The target is a nucleotidyltransferase domain-containing protein from Gammaproteobacteria.

Target sequence: MSISHSQSTAETSSANLALARQIIFDKFKGYSVQVYLFGSHARGNARPTSDIDVGILPAEPLPIGLLAEVRDALFESTIPVNIDLVNLSQTDESFKQHILQEAIVWFD

Starting minibinder sequence: EIILILRLPSGKIVEFRVDLERPRESIEKVIDRLRPIAKYVPPSIVELAASNLRRQGEKFLKNGKRNERRFAQSLHDIIASLLAQVPPNSQ

Predicted complex (target, then binder):
């Protein structure tokens, strides 16, 4: 059976998004963090090689090193595209609002 | 070369320069600039940040200096987390 010949770009991107979401969720257990998908994946025009753009909004300052550990876990995963993890609490307000206008909530 | 731009709780903007060709040396310069923060936060917190910065430099070198954006973002996160602990009126 040729399993992959009918697989769409949306199905491939969905698998990558699901794995990224799971890794991020697991790393942030025990912390109050809003997590958003933004960029081309959120707009629905992503290509197979498009970066996955993830914004986070922590309710409290995160421990030193935690976010770097999340980036490491994503980098070491089997996800074949770059994952851009942005701390929205550390961006200027206009950029944050622009991102949130297009964002899809992953969890809160 | 990358430039990390950080905002202190006071609203002040600080910049850190990192030479991607010499990440270990650049990270030590960053750490040296951060040491005075020990006046406002426990020295162990400053050393935790330093340890994390050094680890990121070693990972960048281990992966052949690839993924410059991830490296810059990780350094930025560590420094920002440290600076967020400085009281706004202590600058």
């Amino acid at each position: 059976m040729s399993i992959s010949h009918s697989q769409s770009t949306a199905e491939t991107s969905s698998a990558n998004l699901a794995l990224a979401r799971q890794i991020i969720f697991d790393k942030f257990k025990g912390y109050s963090v809003q997590v958003y998908l933004f960029g081309s994946h959120a707009r629905g025009n992503a290509r197979p090689t498009s970066d996955i753009d993830v914004g986070i909004l922590p309710a409290e300052p995160l421990p030193i090193g935690l976010l770097a550990e999340v980036r490491d876990a994503l980098f070491e995963s089997t996800i074949p595209v770059n994952i851009d993890l942005v701390n929205l609490s550390q961006t200027d307000e206009s950029f944050k609002q622009h991102i949130l206008q297009e964002a899809i909530v992953w969890f809160d | 070369e990358i430039i990390l731009i950080l905002r202190l709780p006071s609203g002040k903007i600080v910049e850190f320069r990192v030479d991607l060709e010499r990440p270990r040396e650049s990270i030590e310069k960053v750490i040296d600039r951060l040491r005075p923060i020990a006046k406002y936060v426990p020295p162990s917190i400053v050393e935790l940040a330093a340890s994390n910065l050094r680890r990121q430099g070693e990972k960048f070198l281990k992966n052949g200096k690839r993924n410059e954006r991830r490296f810059a973002q990780s350094l930025h996160d560590i420094i920002a987390s440290l600076l967020a602990q400085v009281p706004p009126n202590s600058q």

Every structure and effect described here is a computed prediction, not a measurement.

## Variant 1: I45F+S74Q

The starting design is the current lead. Its Ile45, on helix 2, grazes target Ile64, and its Ser74, on helix 3, grazes target Ala68 and Arg71. With I45F+S74Q, predicted affinity declines. The variant cannot be placed reliably on the target. Both side chains grow, so crowding is plausible, but neither mutation can be blamed alone.

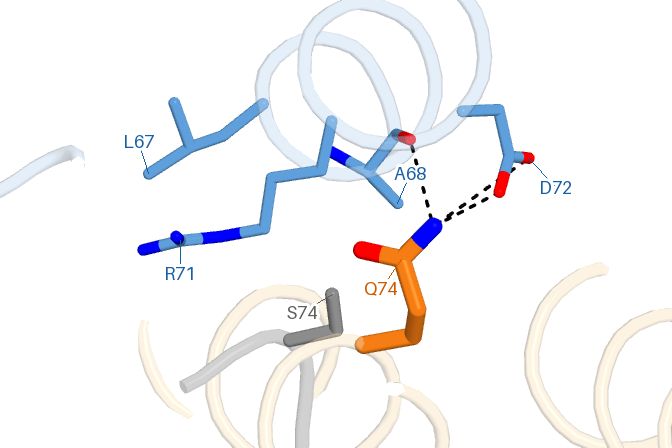
S74Q beside target Leu67, Ala68, Arg71 and Asp72, with the old side chain gray, the new one orange and target residues blue. The close-ups each come from a single predicted structure, whose polar contacts are dashed; the text counts only contacts that most of the models share.

## Variant 2: A49I+Q56E

On binder helix 2, Ala49 rests against target Ile64, and Gln56 just reaches target Ala68 and Asp72. In terms of binding, A49I+Q56E is expected to make the binder inferior to the current lead. No dependable bound structure emerges. Isoleucine may be too bulky, or glutamate may repel Asp72, or both.

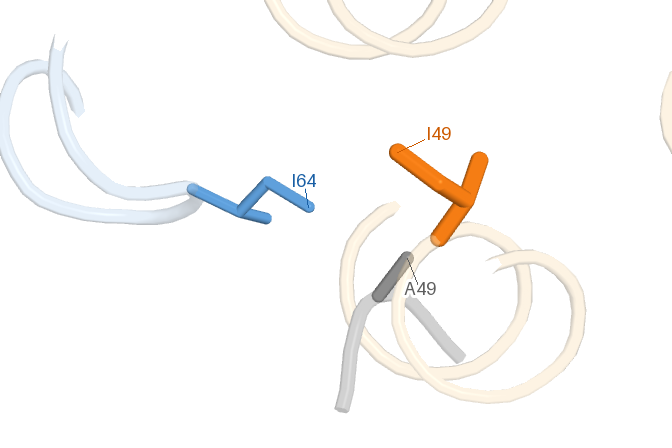
A49I beside target Ile64.

## Variant 3: Q85L

Gln85, on binder helix 3, makes glancing contact with target Ile64. The Q85L form is predicted to grip the target far less tightly. Its placement is uncertain, so contacts cannot explain the loss, but a hydrophobic neighbor is evidently no guarantee that a hydrophobic mutation helps.

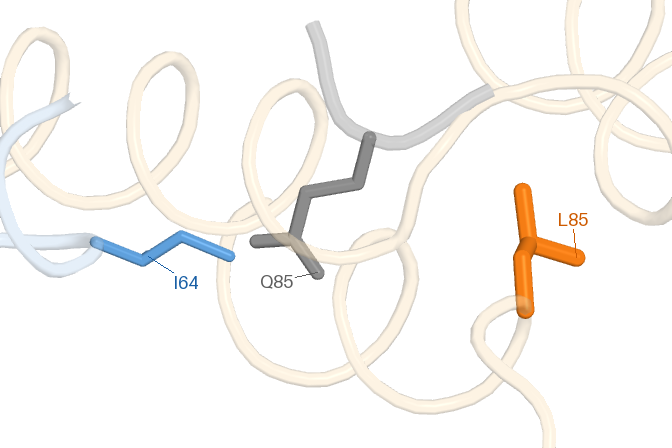
Q85L near target Ile64, with the variant laid onto the earlier design's pose.

## Variant 4: N63Y

Asn63, on binder helix 2, only brushes target Phe75. With N63Y, predicted affinity improves greatly over the current lead. The tyrosine lies against target Phe75 and Glu76 and hydrogen-bonds to Glu76. It probably spans a gap that asparagine is too short to fill, offering a broad ring for packing and a hydroxyl for the carboxylate. N63Y is carried forward.

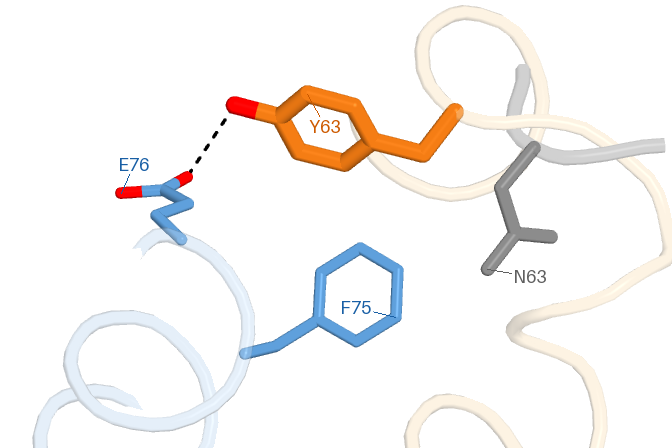
N63Y beside target Phe75 and Glu76.

## Variant 5: A49N

The methyl group of binder Ala49 sits against target Ile64. For binding, A49N is expected to make the design far inferior to the current lead. There is no trustworthy model of the complex. Together with variant 2, this suggests little room at position 49, and a polar amide may also be costly to bury against isoleucine.

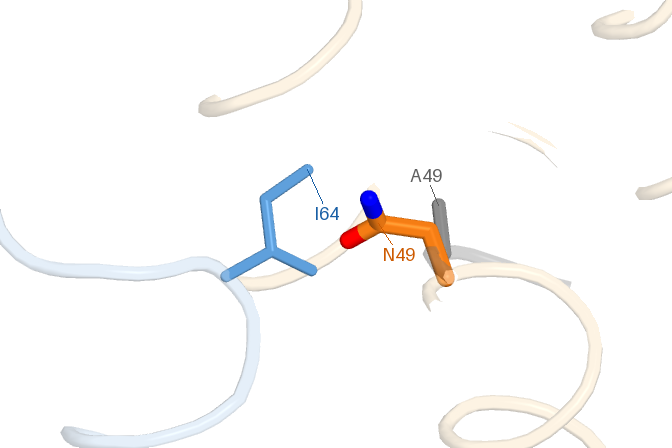
A49N near target Ile64, with the variant superimposed on the earlier design's pose.

## Variant 6: R69K+R70I

On binder helix 3, Arg69 forms salt bridges with target Asp51 and Asp84. Its neighbor Arg70 lies against target Arg71 and Phe75 and pairs with Asp72. The R69K+R70I form is predicted to grip more tightly and becomes the current lead.

Lys69 scarcely reaches Asp84, while Ile70 keeps the packing against Arg71 and Phe75, so the gain comes despite the lost salt bridges. Perhaps isoleucine covers this surface without placing a positive charge beside Arg71, although the two mutations' effects cannot be separated.

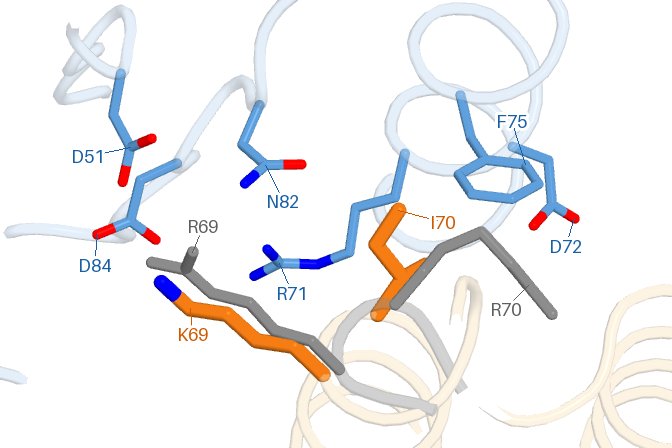
R69K+R70I among target Asp51, Arg71, Asp72, Phe75, Asn82 and Asp84.

## Variant 7: K59L+N67T

In the current lead, Lys59 on helix 2 leans on target Asp72 and forms a salt bridge with Glu76. Binder Asn67, on helix 3, meets target Phe75. With K59L+N67T, predicted affinity declines sharply.

Thr67 still meets Phe75, but Leu59 hardly contacts either acid, and binder Tyr63 stops packing against Glu76. New salt bridges, from binder Arg55 to target Asp72 and binder Lys69 to target Asp84, do not compensate. Removing a positive charge beside two acids is the likelier cause, though it is not isolated.

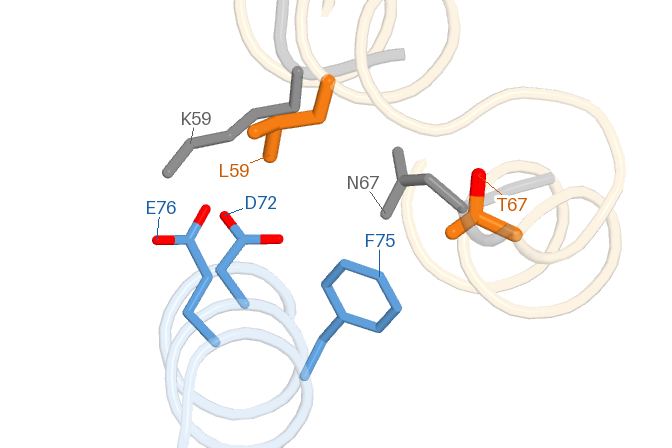
K59L+N67T beside target Asp72, Phe75 and Glu76.

## Variant 8: Q73G

Gln73, on binder helix 3, lies against target Arg71 and hydrogen-bonds to Arg71 and Asp84. In modelled binding, Q73G leaves the design far inferior to the current lead. Glycine keeps only a trace of the Arg71 contact. Binder Lys59 and Tyr63 also let go of target Glu76, although salt bridges form elsewhere. Lost packing and a more flexible helix probably both contribute.

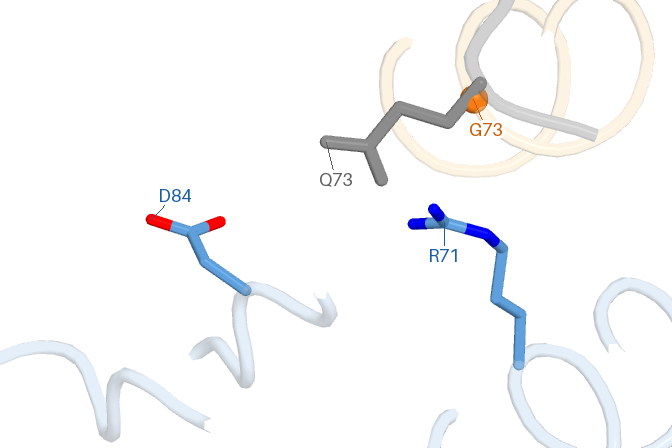
Q73G beside target Arg71 and Asp84.

## Variant 9: N67S

Binder Asn67 rests on target Phe75. The N67S form is predicted to grip about as tightly as the current lead and is not adopted. Serine preserves the contact, which suggests that the amide itself is dispensable.

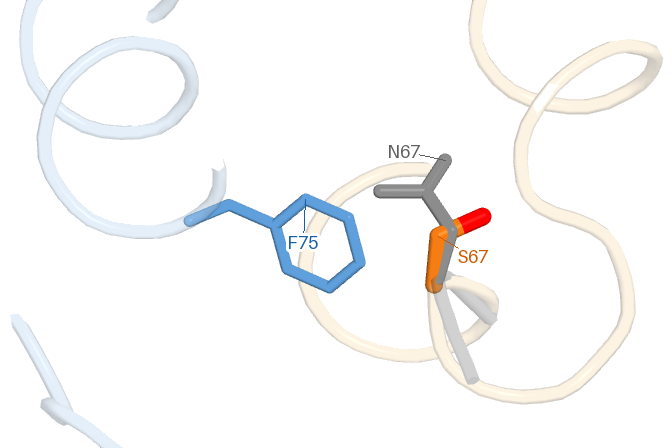
N67S beside target Phe75.

## Variant 10: Q85M

Binder Gln85 sits just within reach of target Ile64. With Q85M, predicted affinity shows no real departure from the current lead, which stays. Methionine settles against Ile64 while binder Leu48 loses its packing there, so one contact may simply replace another.

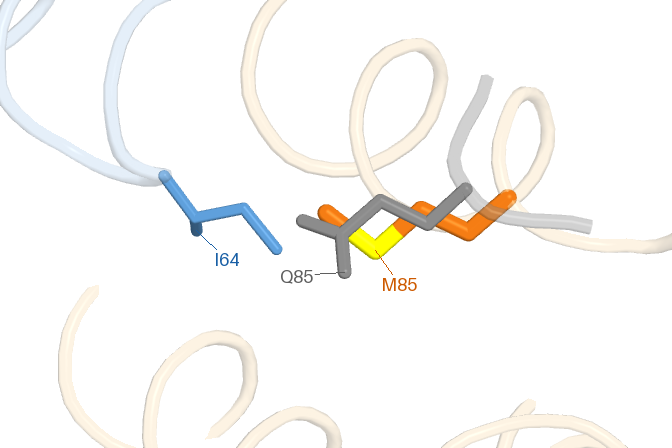
Q85M beside target Ile64.

## Variant 11: Y63R

Binder Tyr63 covers target Phe75 and Glu76 and hydrogen-bonds to the latter. In terms of binding, Y63R is expected to put the design on par with the current lead, so tyrosine stays.

Arginine also lies against Phe75 and forms salt bridges with target Asp72 and Glu76. Binder Lys59 switches its salt bridge from Glu76 to Asp72, and binder Arg66 loses its packing against Phe75. Tyrosine and arginine seem to do the same job, each combining reach and packing surface with a tip suited to a carboxylate.

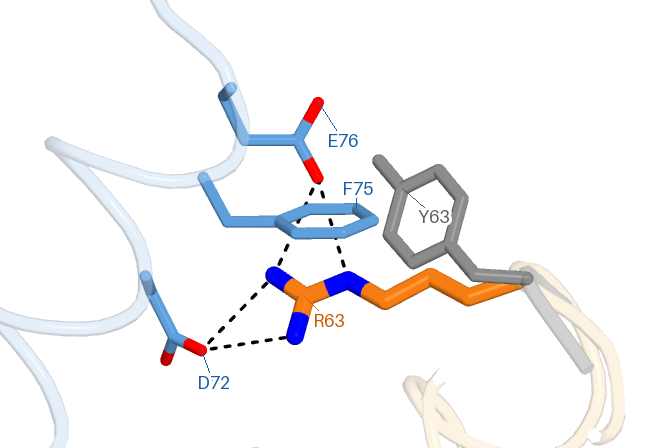
Y63R beside target Asp72, Phe75 and Glu76.

## Variant 12: S74D

In the current lead, Ser74 sits against target Ala68. The S74D form is predicted to grip less tightly. Aspartate keeps that contact and gains a salt bridge with target Arg71, but it also lies near target Asp72. Binder Gln56 loses its hydrogen bond to Asp72, and binder Lys59 moves its salt bridge from Glu76 to Asp72. Repulsion between the carboxylates probably outweighs the new attraction.

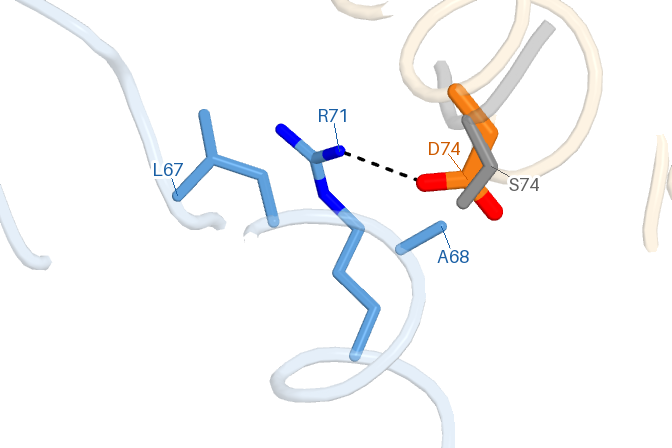
S74D beside target Leu67, Ala68 and Arg71.

## Variant 13: L82Y

Leu82, on binder helix 3, makes a hydrophobic contact with target Ile64. With L82Y, predicted affinity is essentially unchanged, and leucine is retained. Tyrosine also meets Ile64, while binder Asn67 slips off target Phe75. Position 82 apparently has room for a ring but gains nothing from it.

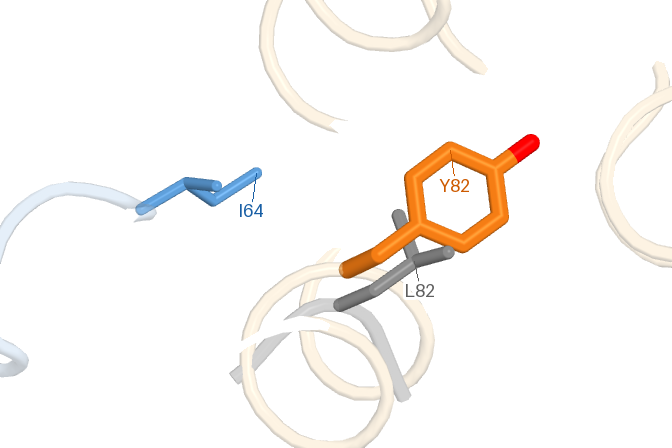
L82Y beside target Ile64.

## Variant 14: L48Y+K69Y

Leu48, on binder helix 2, rests against target Ile64, and binder Lys69 grazes target Asp84. In computed binding, L48Y+K69Y makes the design inferior to the current lead. Each tyrosine makes much the same contact as the residue it replaces, so the contacts neither explain the decline nor assign it to one mutation.

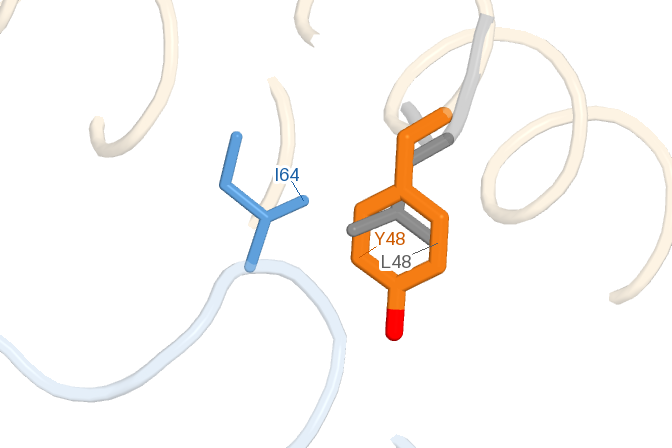
L48Y beside target Ile64.

## Variant 15: K59L+Q85H

Binder Lys59 lies along target Asp72 and pairs with Glu76, while binder Gln85 brushes target Ile64. The K59L+Q85H form is predicted to grip far less tightly.

Leu59 stays against Asp72 but cannot form a salt bridge, and a new one from binder Arg55 to Asp72 does not rescue the variant. His85 remains peripheral, and binder Leu82 loses its packing against Ile64. Two large declines now share K59L, which points to the lysine's charge, although each includes a second mutation.

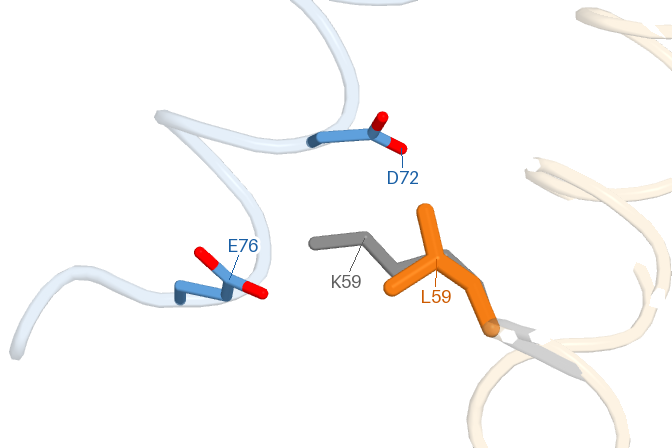
K59L beside target Asp72 and Glu76.

## Variant 16: N52L

Asn52, on binder helix 2, lightly touches target Ile64 and Gly65. With N52L, predicted affinity stays level with the current lead, and the mutation is set aside. Leucine fits against both loop residues, and binder Ile78 joins in on Ile64, but binder Ala49 and Leu82 lose their packing there. Contact again seems to be redistributed with no net benefit.

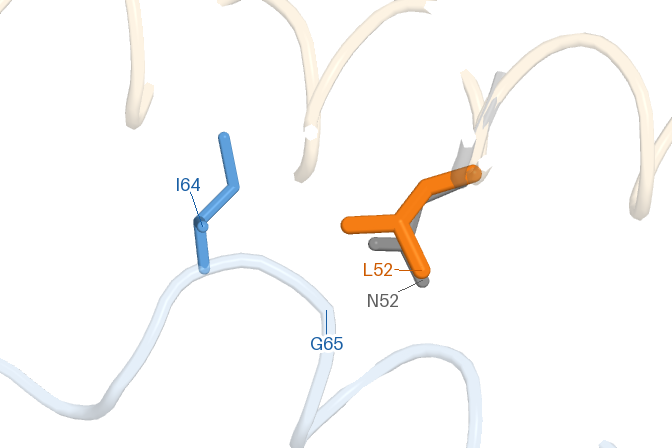
N52L beside target Ile64 and Gly65.

## Variant 17: S74N

Binder Ser74 rests on Ala68 in the target's helix. In terms of binding, S74N is expected to make the design superior to the current lead, and it is carried forward.

Asparagine lies against target Ala68 and Arg71 and hydrogen-bonds to both Arg71 and Asp72. In exchange, binder Leu48 and Ile70 lose their packing against target Ile64 and Phe75 respectively, and binder Gln73 loses its hydrogen bond to Arg71. Compare aspartate, which is nearly the same size: the neutral amide can both donate and accept hydrogen bonds, which likely lets it serve oppositely charged neighbors without repelling either.

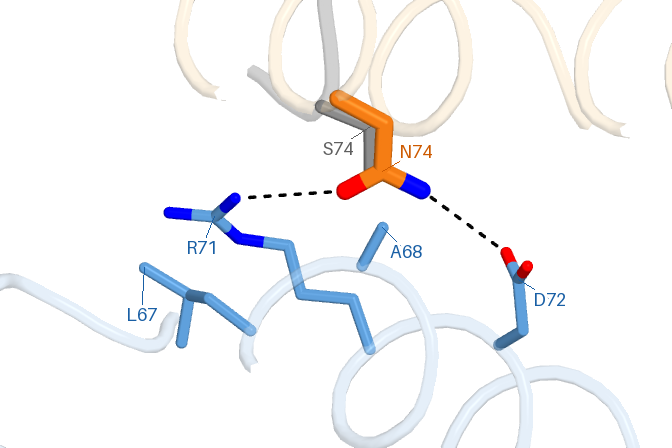
S74N beside target Leu67, Ala68, Arg71 and Asp72.

## Variant 18: R66L

Arg66, on binder helix 3, leans against target Phe75. The R66L form is predicted to grip about as tightly as the current lead, so arginine stays. Leucine maintains the contact, while binder Ile70 shifts from target Arg71 to Phe75. Nonpolar surface probably matters more than charge at position 66.

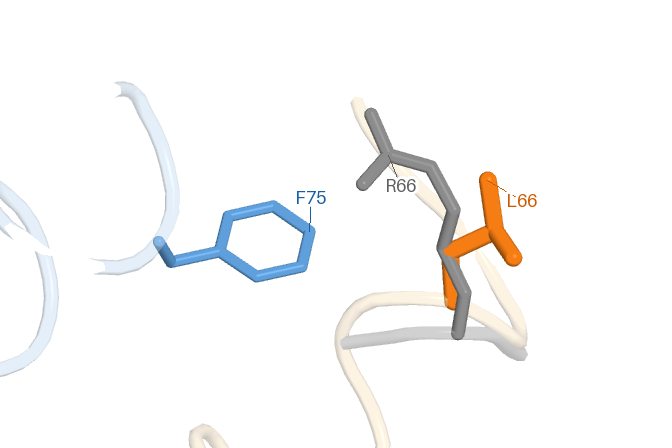
R66L beside target Phe75.

## What this target wants

The best design overall carries N63Y+R69K+R70I+S74N. Its predicted binding is far better than that of the start, and its interface is modelled with confidence.

Final sequence: EIILILRLPSGKIVEFRVDLERPRESIEKVIDRLRPIAKYVPPSIVELAASNLRRQGEKFLKYGKRNEKIFAQNLHDIIASLLAQVPPNSQ

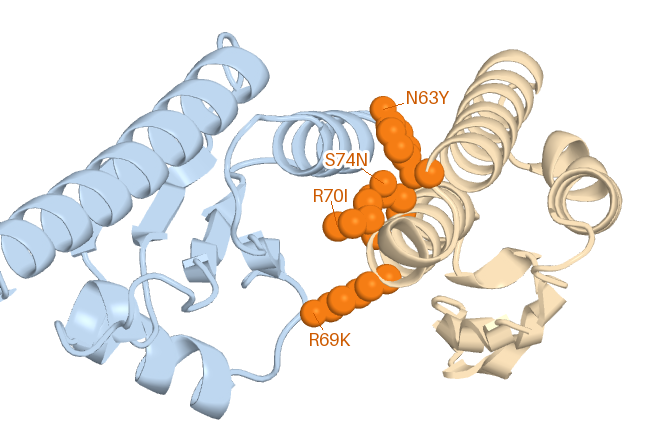
The whole final complex, with the target pale blue, the binder pale orange and the side chains that differ from the start as orange spheres.

The predictions favor a binder whose helices 2 and 3 engage the target's helical surface from Ala68 to Glu76. At target Phe75 and Glu76, they favor a long side chain with a hydrogen-bond donor at binder position 63, either tyrosine or arginine, probably supported by a positive charge at 59. Binder positions 66 and 67 also meet Phe75, and they accept leucine and serine respectively.

At target Arg71 and Asp72, they favor a short, neutral amide at binder position 74 and a retained glutamine at 73. Isoleucine at 70 is favored together with lysine at 69. Binder Gln56 hydrogen-bonds to Asp72 and binder Asp77 pairs with Arg71, though no variant isolates their roles.

Around target Ile64, they favor alanine at binder position 49 and accept leucine or tyrosine at 82, while added hydrophobic bulk brings no gain. They disfavor a larger residue at 49, glycine at 73, aspartate at 74, leucine at 85 and, less certainly, the loss of lysine at 59.